The target was elongation factor 1-beta from Methanococcales, a nucleotide exchange factor in protein synthesis. Its site, as modelled with a nanobody (VHH) binder, consisted mainly of beta strands and the adjoining loops.

Target sequence: MATVIAKIKAMPTSPEINKETLKESLKELVEKFGAKCRGVIDEPLAFGLYSVFIMVEMEEQEGGMDPIEEAMNALDDVESAEVVELSLV

Starting nanobody sequence: QWQLVESGGGLVQAGGSLRLSCTASGFTDRILYIGWYRQTAGNEREWVAFISSKGKLYYADSVEGRFTISRDNAKNTVYLQMNSLKPEDTAVYYCAALAIIPGTFETTLYWGQGTPVTVSS

Backbone model:
């Protein structure tokens, strides 16, 4: 049984979405799946938008990060979310 | 080769209307957001309006209620209908697209050539 570290990039639907609020929502979501948030940062993009990178730690399991990624993409405040890095620890 | 081609700029009297068009073609990247910036002399470009890939529309406070952004997916074209124009709306208007290459995390902001709009009093 191995620990997986994933870096997920999330982009908001609107510039009006507060970046700290979005970061907290993503942290709460990953914790509901039994994962740990190891860190979260943001960087500016365009149109008053930013991207959020969240580092997610969890035990390796069937389906990997797909359920978390799907749940993030289902949020009203998220335009897209993708795993951009994946590693075993 | 990608293109963002604007048209519709010109000279108009205050209170008048103009419709800008931006046609996107040749993109290999997935466009997530597309819309308009404007630039007045001596200032940085500021965003004006955009459409998300989920179809939601957003406006800067300075133009809300006067400008309407829309999209014709069949023509791959985005429009900015500018009504009740004021002299302070005088600027070069740029189409801009924020896109991502599928399967990567890299985003790219693409710019059109700009179309000048002058609103005289």
């Amino acid at each position: 049984m191995a620990t997986v570290i994933a870096k997920i990039k999330a982009m908001p639907t609107s510039p009006e979405i507060n970046k700290e609020t979005l970061k907290e929502s993503l942290k709460e979501l990953v914790e509901k799946f039994g994962a740990k948030c190891r860190g979260v940062i943001d960087e500016p993009l365009a149109f008053g938008l930013y991207s959020v990178f969240i580092m997610v730690e969890m035990e390796e399991q069937e389906g990997g990060m797909d359920p978390i990624e799907e749940a993030m993409n289902a949020l009203d405040d998220v335009e897209s979310a993708e795993v951009v890095e994946l590693s075993l620890v | 080769q990608w293109q963002l081609v604007e048209s519709g700029g010109g000279l108009v009297q205050a209170g008048g209307s103009l419709r800008l068009s931006c046609t996107a073609s040749g993109f290999t990247d997935r466009i997530l957001y597309i819309g308009w910036y404007r630039q007045t002399a001596g200032n940085e470009r500021e965003w004006v309006a955009f459409i998300s890939s989920k179809g939601k529309l957003y406006y800067a406070d300075s133009v809300e209620g006067r400008f309407t952004i829309s999209r014709d997916n069949a023509k791959n074209t985005v429009y900015l209908q500018m009504n009740s124009l004021k002299p302070e709306d005088t600027a070069v208007y740029y189409c801009a697209a924020l896109a991502i290459i599928p399967g990567t995390f890299e985003t790219t902001l693409y710019w059109g050539q700009g179309t000048p709009v002058t609103v005289s009093s």

All structures were computed, and each change was judged from a prediction of the interface, with nothing measured experimentally. Residues were numbered sequentially along each chain, not by an antibody scheme, and every change was made in the binder.

The first mutant, p.Tyr33Trp, altered a CDR1 tyrosine that lay against target Met11, Phe47, Leu49 and Glu79 and hydrogen-bonded to the Pro12 backbone. It came out behind the starting design in the prediction. Tryptophan kept the packing but not the hydrogen bond, suggesting that the tyrosine hydroxyl mattered.

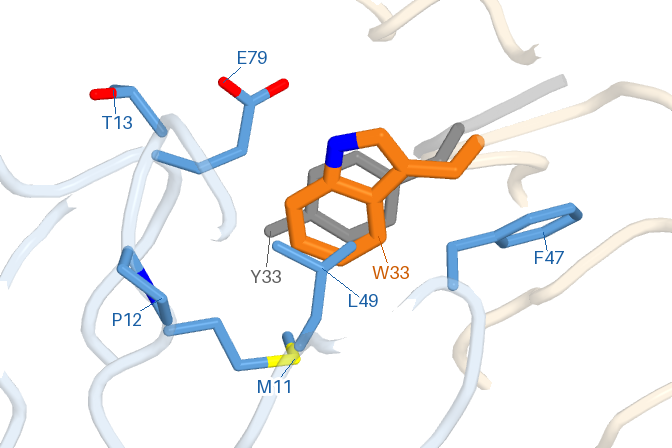
The p.Tyr33Trp change (old side chain gray, new orange), with target residues in blue, including Met11, Pro12 and Phe47. Each close-up shows one of several predicted models, with close polar atoms joined by dashes; a bond that most other predictions lack is treated as absent in the text.

In CDR3, p.Leu109Trp replaced a leucine that touched target Ala46. The change was predicted to be harmful. Tryptophan met target Phe47 instead, while binder Tyr33 lost contact with that residue and binder Tyr37 lost its hydrogen bond to it. The larger ring probably disturbed the fit around this loop.

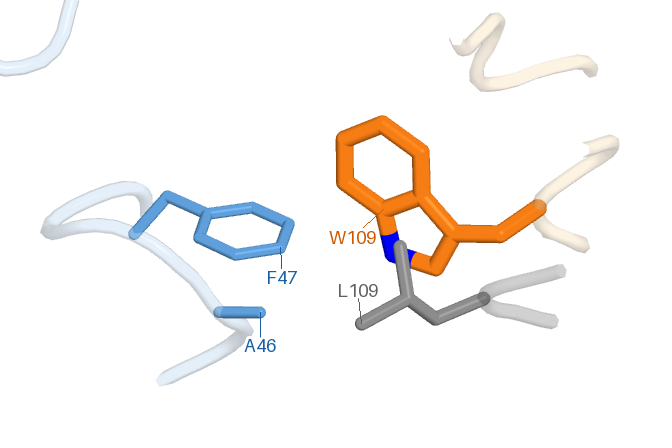
The p.Leu109Trp change beside target Ala46 and Phe47.

Binder Ser52, in CDR2, hydrogen-bonded to target Glu79, and p.Ser52Lys was predicted to be damaging. Lysine formed a salt bridge with Glu79 and a hydrogen bond to the target Thr13 backbone. However, the backbone-mediated bonds from binder Tyr33 to target Pro12 and from binder Ser53 to Glu79 disappeared, which may have outweighed the charge pairing.

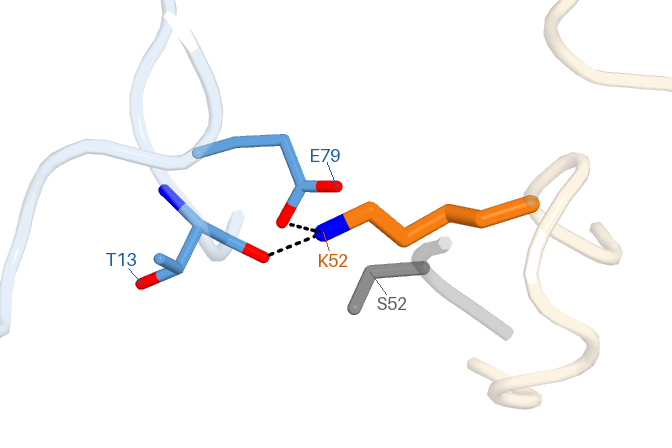
The p.Ser52Lys change with target Thr13 and Glu79.

The p.Leu32Arg mutant introduced a charge where CDR1 rested on target Met11. It was predicted to be tolerated, without advantage, so the starting design was retained. Arginine also touched Met11, its aliphatic stem presumably standing in for leucine.

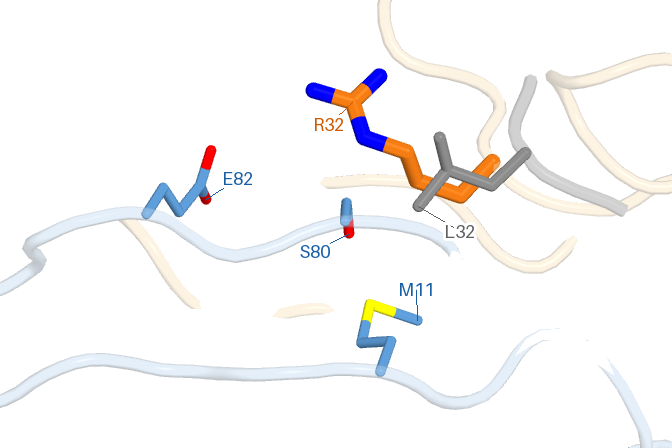
The p.Leu32Arg change near target Met11, Ser80 and Glu82.

With p.Lys56Val, a CDR2 lysine lacking any persistent target contact gave way to a short, branched residue. This mutant came out ahead in the prediction and became the best design so far. Valine settled against target Thr13, and binder Trp47 gained contact with target Gly48. The added packing was a plausible source of the benefit.

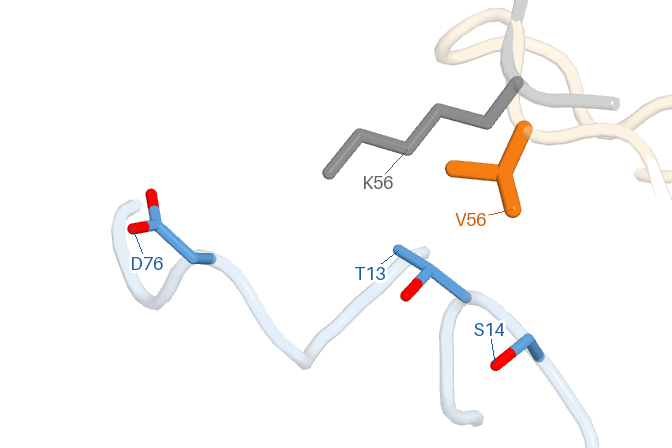
The p.Lys56Val change with target Thr13, Ser14 and Asp76.

Next, p.Val56His exchanged the valine lying on target Thr13 for a polar ring. The prediction placed it behind the best design so far. Histidine only grazed Thr13, and although binder Tyr58 picked up contacts there, direct packing from position 56 seemed more useful.

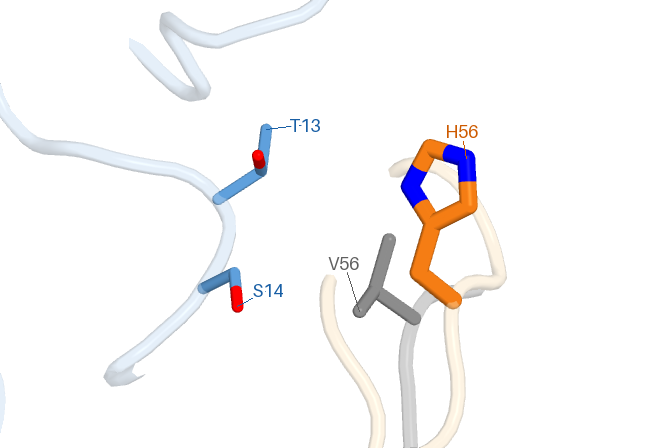
The p.Val56His change beside target Thr13 and Ser14.

The p.Lys54Arg change involved a CDR2 lysine that hydrogen-bonded to the backbones of target Asn73 and Val78 and engaged Glu79 through packing and its own backbone. It was predicted to be harmful. Arginine preserved these interactions, added a salt bridge to Glu79 and reached target Thr13, but binder Val56 lost its Thr13 contact. The bulkier group may have unsettled its neighbours.

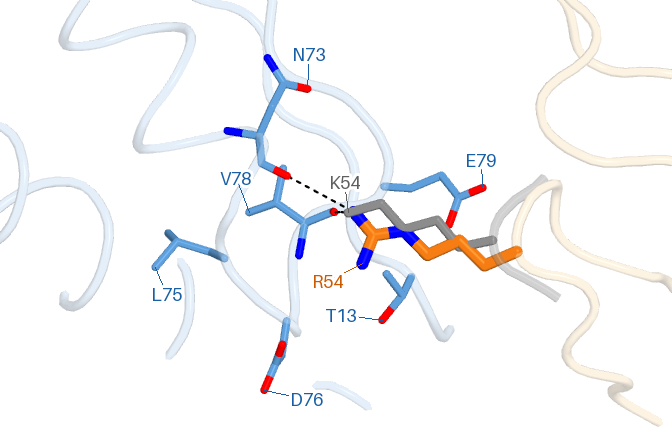
The p.Lys54Arg change among target Thr13, Asn73, Val78 and Glu79.

Binder Ser53 hydrogen-bonded to target Glu79 through both its backbone and its side chain. The p.Ser53Val mutant fell far behind in the prediction. Only the backbone bond survived, and the salt bridge between binder Arg30 and target Glu82 was also lost. Placing a nonpolar group where a hydroxyl had served the carboxylate was probably costly.

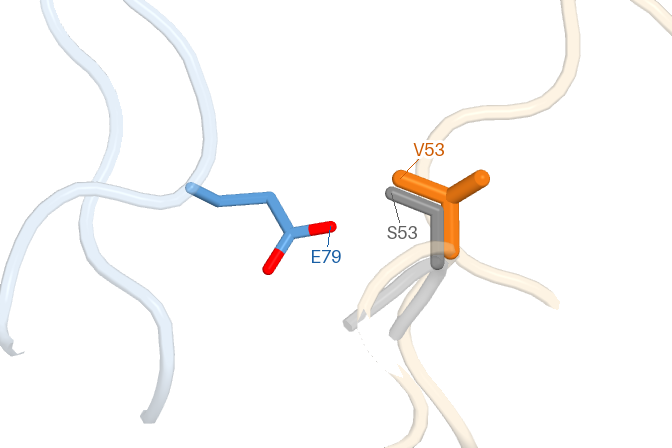
The p.Ser53Val change facing target Glu79.

In p.Phe105Ile, the CDR3 ring that covered target Val84 became an aliphatic side chain. This was predicted to be harmless, but was not carried forward. Isoleucine still touched Val84, and its backbone hydrogen-bonded to target Lys9, so aromaticity appeared dispensable here.

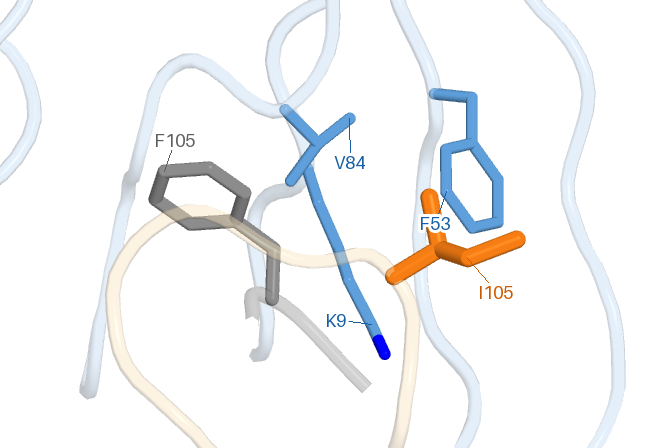
The p.Phe105Ile change near target Lys9, Phe53 and Val84, with the old binder superimposed on the new pose.

Nearby, p.Thr107Trp removed a threonine that hydrogen-bonded to target Lys9 and touched Met11. The mutant came out behind in the prediction. Tryptophan kept the Met11 contact without the Lys9 bond, and binder Lys54 lost its bond to target Asn73. Both the missing hydroxyl and the extra bulk could have contributed.

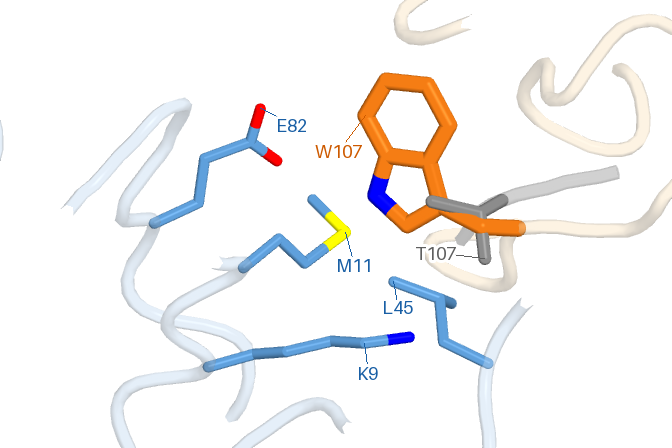
The p.Thr107Trp change with target Lys9, Met11 and Leu45.

Binder Tyr58, in CDR2, lay along target Ser14, Pro15 and Glu16. The p.Tyr58Lys mutant drew roughly level in the prediction and was not kept. Lysine stayed against Ser14 and Pro15 and formed a salt bridge with Glu16, which perhaps just compensated for the missing ring.

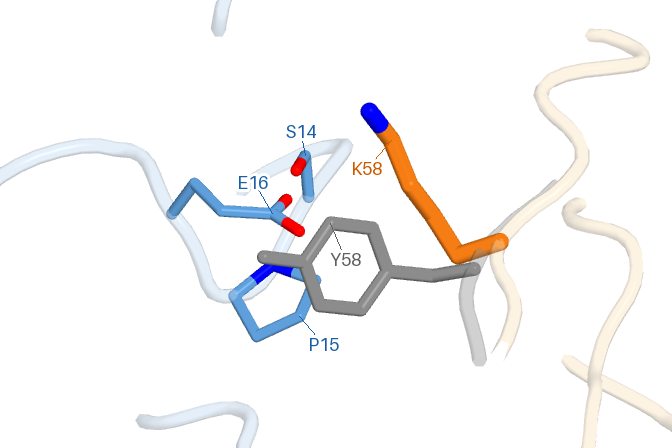
The p.Tyr58Lys change along target Ser14, Pro15 and Glu16.

The p.Phe50Arg change replaced a CDR2 phenylalanine nestled against target Pro15, Phe47 and Leu49. It was predicted to be severely damaging. Arginine retained the Phe47 and Leu49 contacts and bonded to the target Thr13 backbone, but no longer touched Pro15. The likely penalty was placing a charge in a hydrophobic patch.

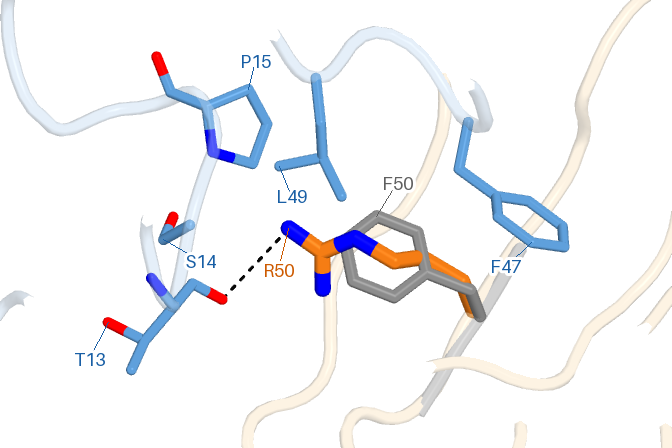
The p.Phe50Arg change among target Thr13, Pro15, Phe47 and Leu49.

At the base of CDR3, p.Ala96Phe enlarged an alanine that only brushed target Phe47. The prediction put this mutant behind. The new ring reached Phe47, but binder Tyr33 lost its packing there and binder Tyr37 its hydrogen bond, consistent with crowding.

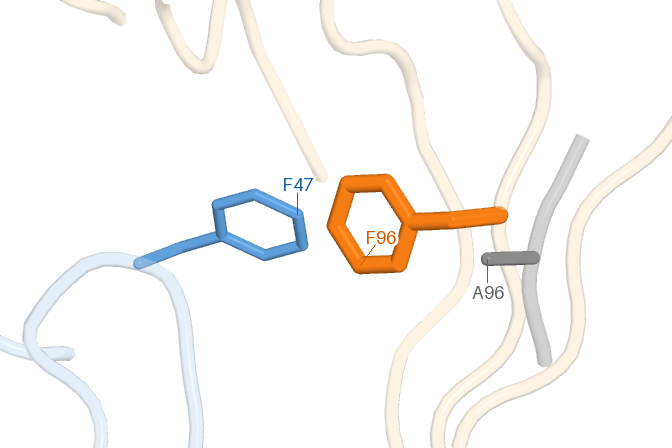
The p.Ala96Phe change beside target Phe47.

The p.Ser52Thr mutant added a methyl group to a serine that hydrogen-bonded to target Glu79. It was predicted to be harmful. Threonine made only marginal contact with target Thr13 and Glu79, and the hydrogen bond was gone. Branching may have kept its hydroxyl from adopting a suitable orientation.

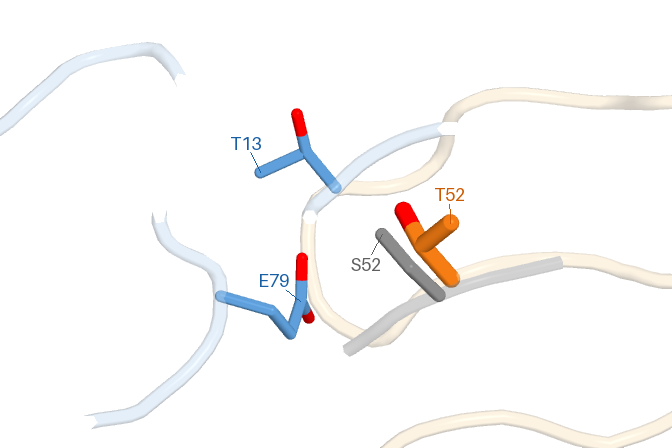
The p.Ser52Thr change with target Thr13 and Glu79.

In p.Phe50Leu, a smaller hydrophobic residue replaced the ring that contacted target Pro15, Phe47 and Leu49. The change was predicted to be advantageous and joined Val56 in the best design so far. Leucine touched Pro15 and Phe47 but not Leu49. It kept the patch nonpolar, although the contacts did not explain the gain.

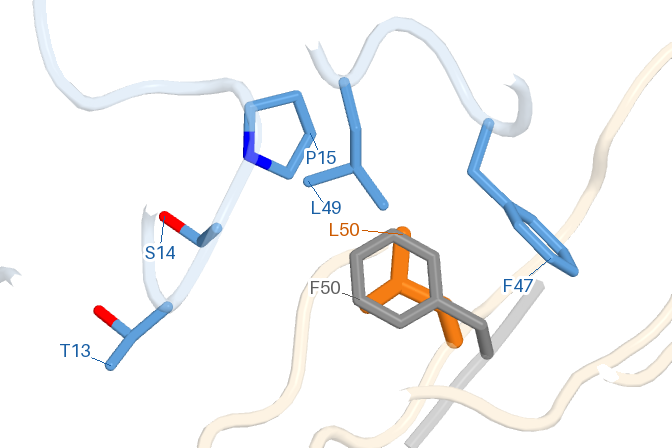
The p.Phe50Leu change among target Pro15, Phe47 and Leu49.

On this background, p.Lys54His shortened the residue that linked to the backbones of target Asn73 and Val78 and lay against Glu79. The mutant came out far behind in the prediction. Histidine gained a side-chain hydrogen bond to Glu79 but lost those to Asn73 and Val78, probably for lack of reach.

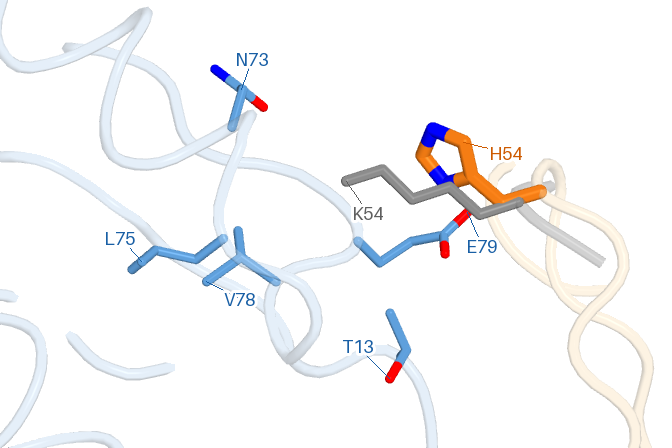
The p.Lys54His change with target Asn73, Val78 and Glu79.

The p.Tyr58Asn change put a small amide in place of a tyrosine that now touched target Pro15 and Glu16. Predicted to be helpful, it was added to the best design so far. Asparagine lay against target Ser14 and Pro15 and hydrogen-bonded to Ser14, while binder Leu50 gained contact with target Leu49. A compact polar residue apparently suited this loop.

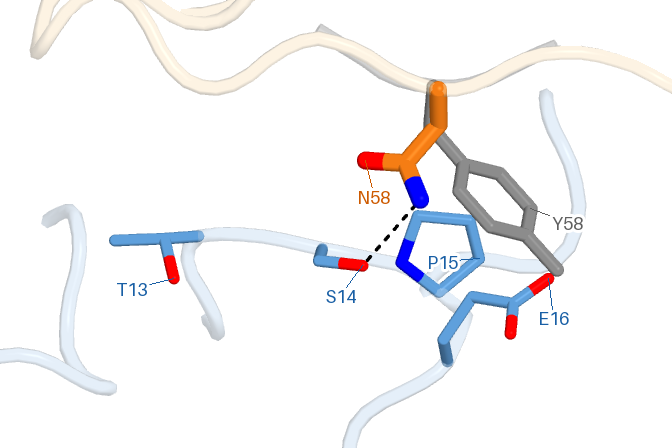
The p.Tyr58Asn change along target Ser14, Pro15 and Glu16.

The p.Val56Lys mutant restored the starting lysine where valine touched target Thr13. It was predicted to be about neutral, and valine was retained. Unlike in the starting design, lysine now also rested on Thr13, suggesting that this contact mattered more than which residue supplied it.

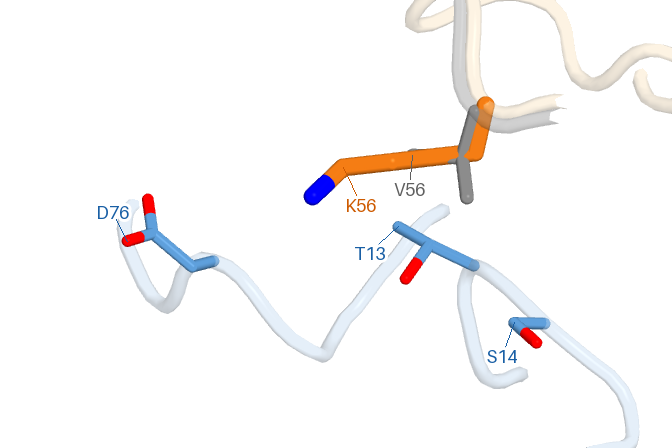
The p.Val56Lys change with target Thr13, Ser14 and Asp76.

The best design overall was p.Phe50Leu + p.Lys56Val + p.Tyr58Asn. It came out far ahead of the starting design in the prediction, and its interface was modelled with confidence.

Final nanobody sequence: QWQLVESGGGLVQAGGSLRLSCTASGFTDRILYIGWYRQTAGNEREWVALISSKGVLNYADSVEGRFTISRDNAKNTVYLQMNSLKPEDTAVYYCAALAIIPGTFETTLYWGQGTPVTVSS

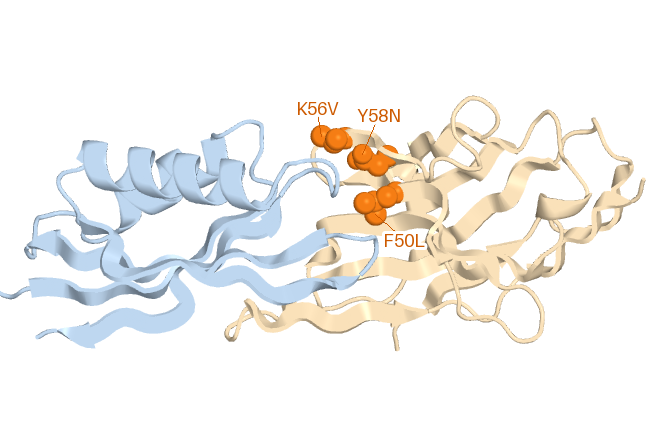
The final complex, with the target pale blue, the binder pale orange and the side chains that differ from the start as orange spheres.

Taken together, the predictions favored a precise polar network around target Glu79. This called for serines at binder positions 52 and 53, and for Lys54 reaching the backbones of target Asn73 and Val78. They also favored nonpolar cover of target Met11, Pro15, Phe47 and Leu49, shared among binder Tyr33, Leu50 and framework Tyr37 and Trp47, with both tyrosines bonding to the target backbone. Along the target loop from Thr13 to Pro15, the preference was for a residue at binder position 56 that rested on Thr13, such as valine, and a small hydrogen-bonding asparagine at 58.

Binder positions 32 and 105 tolerated replacements that preserved their packing. The predictions disfavored a positive charge at 50, loss of the hydroxyl at 53, a shorter or bulkier residue at 54, a longer or branched one at 52, and larger aromatic side chains at 33, 96, 107 and 109. New salt bridges brought no predicted gain where they came at the expense of existing contacts.